Biochemist: The target is the bacterial endoribonuclease YbeY: MSLSITKRTKKPLPRLSFESMKNKVLGKKYNLSLVFSGDTLMKRLNKKYRKKDYAPNVLSFPIDKEEGEIFISTSVAERESKKFAMSYKSFIGYLFIHGMLHLKGHRHGSKMNRMERELLKSFRLS

The starting minibinder is: MERLESMSEPEKREAVKRLVRKLRRKIRAAGERASEEMWMMLIILLSALRDGDYEDVQPVFDALQ

Predicted structure:
Amino acid sequence: MSLSITKRTKKPLPRLSFESMKNKVLGKKYNLSLVFSGDTLMKRLNKKYRKKDYAPNVLSFPIDKEEGEIFISTSVAERESKKFAMSYKSFIGYLFIHGMLHLKGHRHGSKMNRMERELLKSFRLS
Amino acid sequence: MERLESMSEPEKREAVKRLVRKLRRKIRAAGERASEEMWMMLIILLSALRDGDYEDVQPVFDALQ
Repeated sequence: MSLSITKRTKKPLPRLSFESMKNKVLGKKYNLSLVFSGDTLMKRLNKKYRKKDYAPNVLSFPIDKEEGEIFISTSVAERESKKFAMSYKSFIGYLFIHGMLHLKGHRHGSKMNRMERELLKSFRLS
Repeated sequence: MERLESMSEPEKREAVKRLVRKLRRKIRAAGERASEEMWMMLIILLSALRDGDYEDVQPVFDALQ
């Protein structure tokens, strides 16, 4: 109800407790839309609307105080998980946590890194 | 036809929020038939809200009227 998941890719999604993770980080009242995207959308976004040389693996979009949207690229996530010697499941879990912390207004840094590690541990993904 | 350039920042933000919610409903109703252009329009609107930059929004606004 407060979490909508849309799969736009043929890659299997890991069995994660997405709703429990969302409720832990954002609270039950937060309305979150989570989209697992394919390559085409992320390539177009990267080319047209970003000044970066790489496609992002996760994008977070706050809409309102308790409303937001997260896009995760499954193909980028799979490739990057191999680079970090992480399972696909754990890496998707990490990206989801990362995206939600950004929705809360957290910025990259040691504090955010600590929160990510603790949340990964609490969901047995590290 | 509404012109975003004549709106204040809060008015633009509220108008774009309404469009995001409208477009989400259209995408959900379309299911697998939702076009790549619908998804790109959604990203444009979401980016505008995140960045406070409405430069690319007017064509999307017109298309969704």

Structural biologist: The structures and outcomes we discuss are computed predictions, plausible but unverified by measurement.

Biochemist: Binder K17 touches target I63 and pairs with D64, binder M40 rests on target R44, and binder R50 lies against target F61, near the target's own R50. Would binding be better or worse after K17R, M40R and R50F?

Structural biologist: Far worse, the model predicts. R17 loses the salt bridge, R40 brings positive charge beside target R44, and F50 shifts to target Y49. Any of these could contribute.

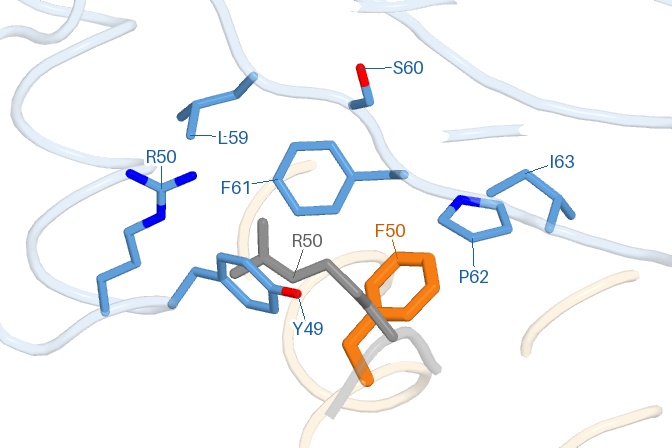
R50F, with the old side chain gray, the new one orange, and target residues including Y49, R50 and F61 blue. The close-ups each come from a single predicted structure, whose polar contacts are dashed; some don't hold up in repeat predictions, and the text doesn't count them.

Biochemist: Take M40 alone, against target R44. Does binding get worse or better with M40K?

Structural biologist: Worse, in the prediction. The lysine sits near target R44, so repulsion probably replaces useful packing.

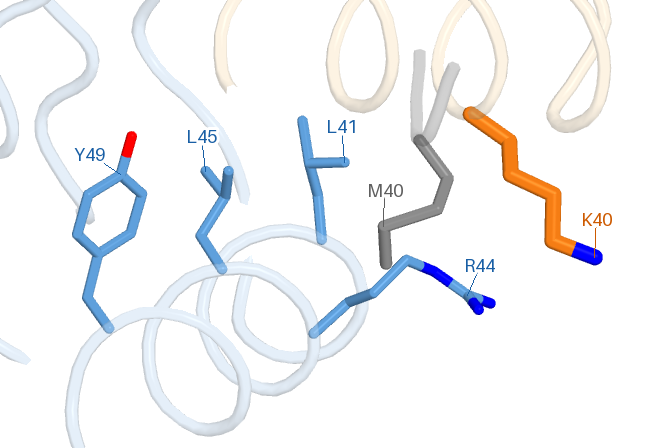
M40K with target L41, R44, L45 and Y49.

Biochemist: Binder K17 meets target I63 and D64. Would K17E tighten or loosen the grip?

Structural biologist: It is predicted to loosen it greatly. No reliable bound arrangement emerges, but glutamate would presumably repel target D64, which lysine attracts.

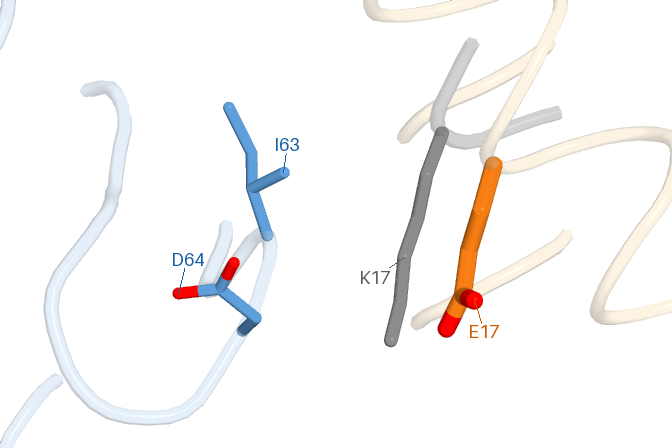
K17E with target I63 and D64.

Biochemist: Binder I43 nestles against target L41, L45 and F71. How does I43M change binding?

Structural biologist: It boosts predicted binding, and this becomes the working design. Methionine keeps those contacts and adds target F61, probably because its longer, flexible chain reaches further across the hydrophobic patch. Binder D56 also picks up target K48 and Y49.

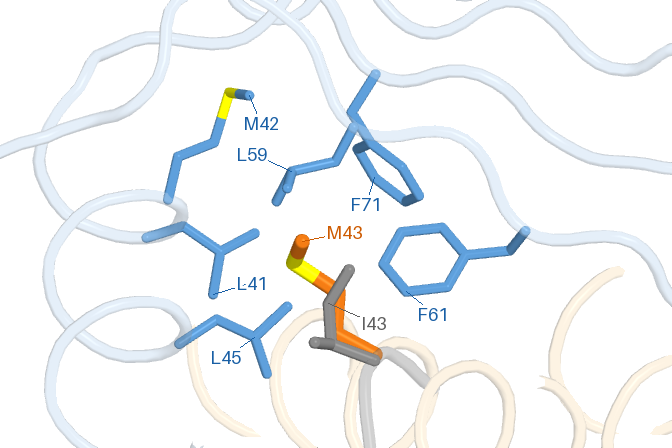
I43M with target L41, L45, F61 and F71.

Biochemist: Binder S6, in a loop, has no lasting target contact. Would S6G hurt how the binder sticks?

Structural biologist: No, no real effect is expected. Glycine makes no lasting contact either, and the working design keeps serine.

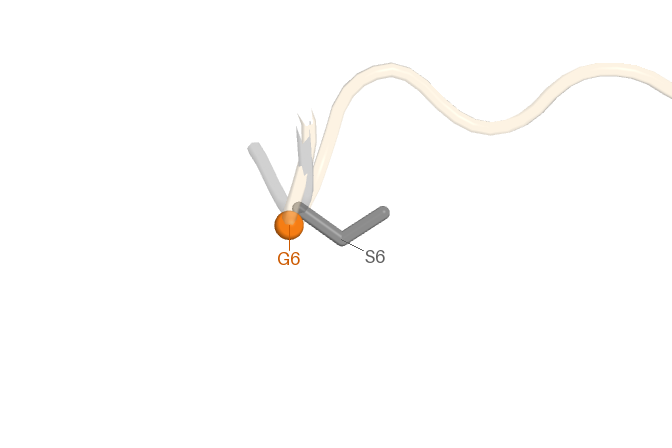
S6G, with no target residue close enough to draw.

Biochemist: Binder R21 pairs with target D64 and E67, and binder R24 with E67 and E69. Binder L46 sits against target F61, I63, E69 and F71. Can R21Q, R24Y and L46Y together be regarded as beneficial?

Structural biologist: No, they are predicted to be highly detrimental, leaving no trustworthy picture of the complex. Lost charge pairing or crowding by Y46 could be responsible, but this design cannot separate them.

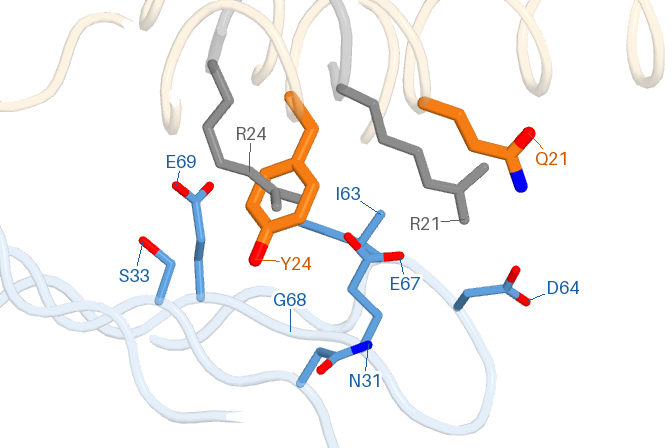
R24Y and R21Q with target S33, I63, D64, E67 and E69.

Biochemist: Binder loop residue D53 has no steady partner on the target. Would binding be better or worse after D53K?

Structural biologist: Neither, it is expected to be similar. Lysine finds no partner either, which may be why the charge reversal is tolerated. It is not kept.

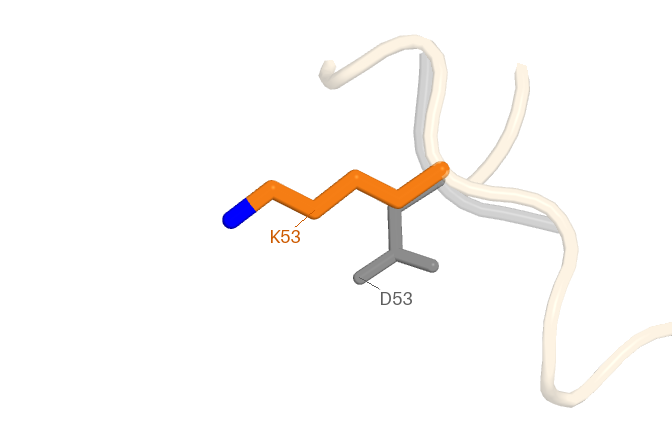
D53K, with no target residue near enough to show.

Biochemist: Binder R21 and R24 engage the target's acidic D64, E67 and E69, and binder L49 touches target I63. Does binding get worse or better with R21H, R24N and L49W?

Structural biologist: Worse, according to the model. H21 hydrogen-bonds to target E67, N24 to target E69, and W49 to the target backbone at P62 and I63. These bonds may not repay the lost salt bridges, though the tryptophan could share the blame, and some packing is lost elsewhere.

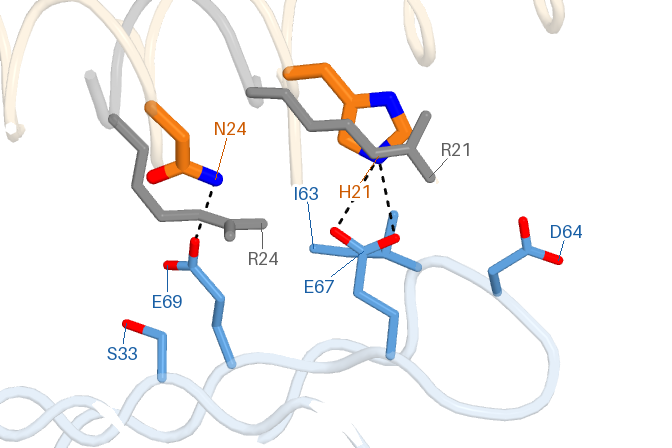
R21H and R24N with target I63, D64, E67 and E69.

Biochemist: Binder R24 forms salt bridges with target E67 and E69. Would R24K tighten or loosen the grip?

Structural biologist: Neither, the prediction suggests. Lysine preserves those bridges, so positive charge may matter more here than exact shape. The working design retains arginine.

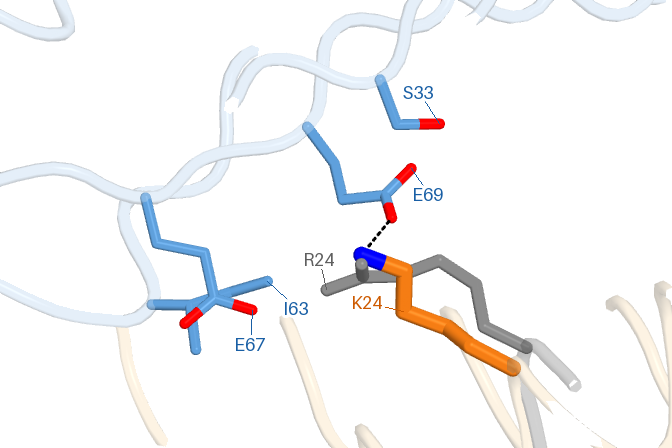
R24K with target S33, I63, E67 and E69.

Biochemist: Binder W39 lies against target T6, R8, V35, L41 and F71. Briefly, how does W39D change binding?

Structural biologist: It severely erodes predicted binding. Aspartate pairs with target R8 and still touches L41, but loses T6, V35 and F71. A salt bridge apparently cannot replace the broad ring's packing.

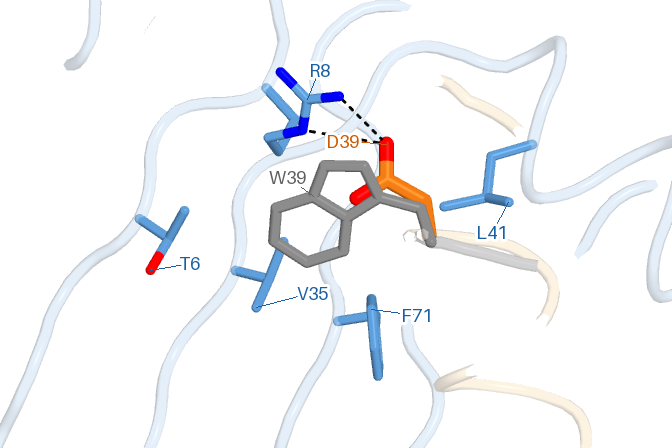
W39D with target T6, R8, V35, L41 and F71.

Biochemist: In the working design, R28 hydrogen-bonds to target S4, M40 touches target L41, R44 and L45, and S47 meets target Y49. Would R28D, M40F and S47Q hurt how it sticks?

Structural biologist: No, they are predicted to help, and all three enter the working design. F40 adds target K48 and Q47 adds target F61, while D28 has no stable contact. Binder R24 trades target E67 for hydrogen bonds to T6 and S33. Fuller packing may explain the gain, but no single substitution can be credited.

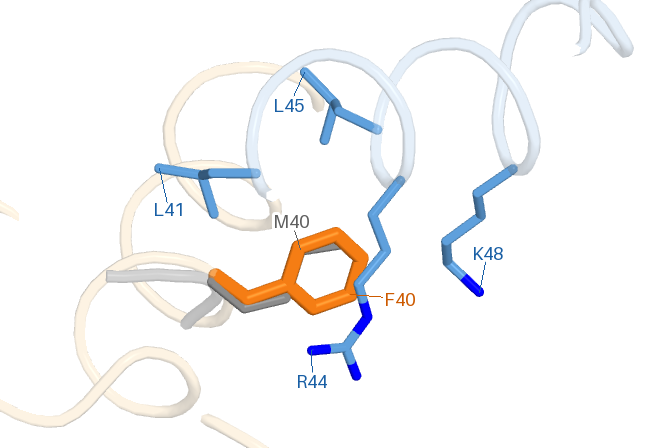
M40F with target L41, R44, L45 and K48.

Biochemist: Binder R50 hydrogen-bonds to the target's S60 backbone and touches its F61 and P62. Can R50K be regarded as beneficial?

Structural biologist: No, it is inconsequential in the model and is not kept. Lysine loses target P62 but holds S60 and F61 and stays near the like charge of target R50, so it probably does much the same job.

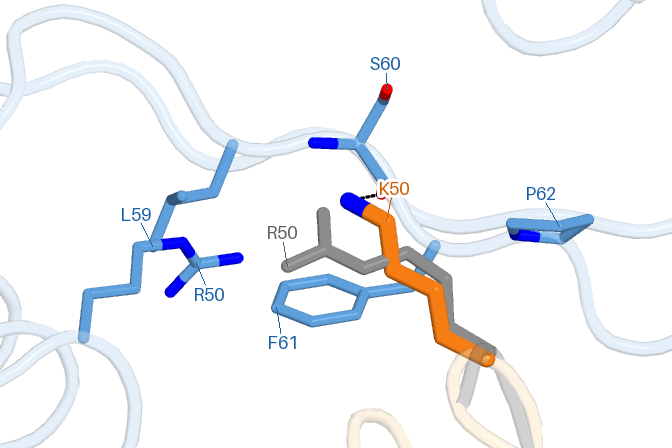
Binder R50K with target R50, S60, F61 and P62.

Biochemist: Binder L42 only grazes target E69 and F71. Would binding be better or worse after L42F?

Structural biologist: Neither, predicted binding is similar, so leucine stays. Phenylalanine settles more fully against those residues, and the contacts don't explain why that brings no gain.

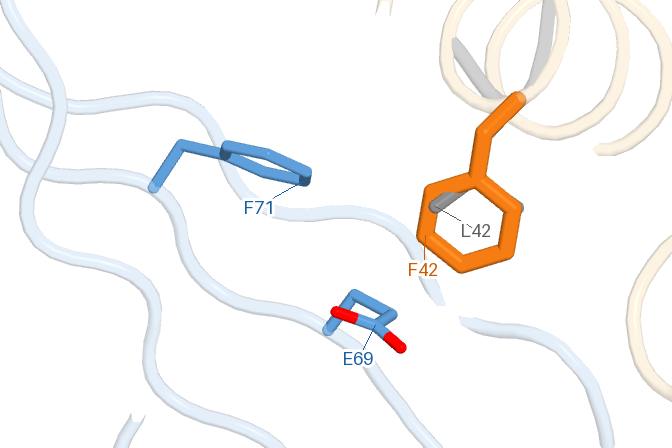
L42F with target E69 and F71.

Biochemist: P59, in the binder's third helix, makes no persistent target contact. Does binding get worse or better with P59E?

Structural biologist: Most likely neither, by the prediction. Glutamate also seems to lie outside the interface, and proline stays.

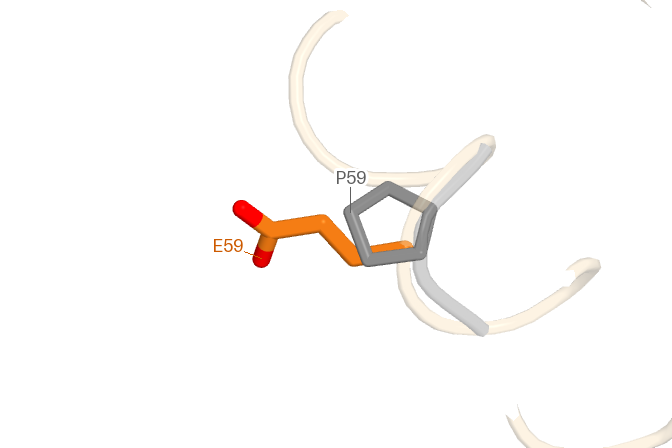
P59E, with no target residue within drawing range.

Biochemist: Binder M7 has no steady contact, binder V20 touches target I63, and binder R50 meets target S60, F61 and P62. Would M7K, V20I and R50K tighten or loosen the grip?

Structural biologist: Neither is expected, and none is carried forward. K7 remains unengaged, I20 only brushes target I63, and K50 again loses target P62. These contacts may be peripheral.

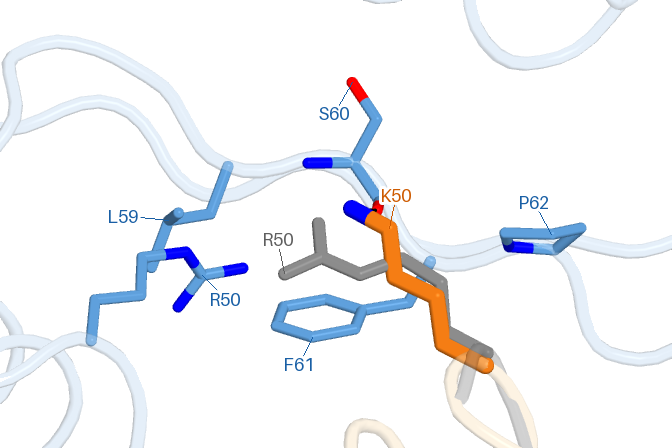
Binder R50K with target R50, L59, S60, F61 and P62.

Biochemist: Binder A30 lacks a stable contact, binder E36 pairs with target R8 and hydrogen-bonds to the L41 backbone, and binder L42 skims target E69 and F71. How do A30L, E36S and L42F change binding?

Structural biologist: They leave predicted binding about as it is, and are not kept. L30 finds no partner, F42 packs more closely, and S36 scarcely reaches target R8 and L41. The salt bridge at binder position 36 therefore seems dispensable in this combination.

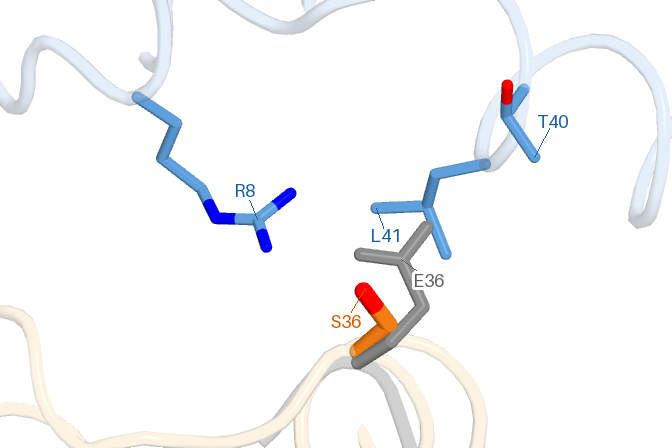
E36S with target R8, T40 and L41.

Biochemist: Which design is best overall?

Structural biologist: The one carrying R28D, M40F, I43M and S47Q, predicted to bind far better than the start: MERLESMSEPEKREAVKRLVRKLRRKIDAAGERASEEMWFMLMILLQALRDGDYEDVQPVFDALQ

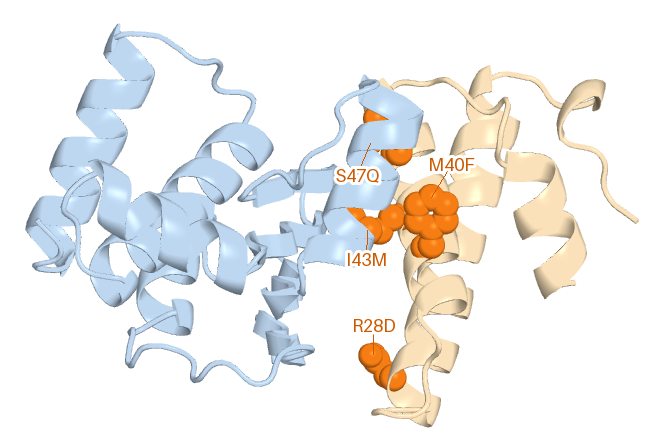
The final complex, with the target pale blue, the binder pale orange, and side chains that differ from the start as orange spheres.

Biochemist: What does this target want from a binder?

Structural biologist: The predictions favor a hydrophobic face on the binder's second helix, covering target L41, L45, F61, I63 and F71. That means a broad aromatic ring at 39, flexible methionine at 43 and leucines at 46 and 49, though those leucines are never varied alone. Binder F40 and Q47 extend the face, and are favored as a set with D28.

On the first helix, they favor positive side chains at 17, 21 and 24, facing target D64, E67 and E69, with either lysine or arginine at 24. They argue against an acid at 17, a positive charge at 40 beside target R44, a small charged replacement for binder W39 and, less certainly, neutral residues at both 21 and 24.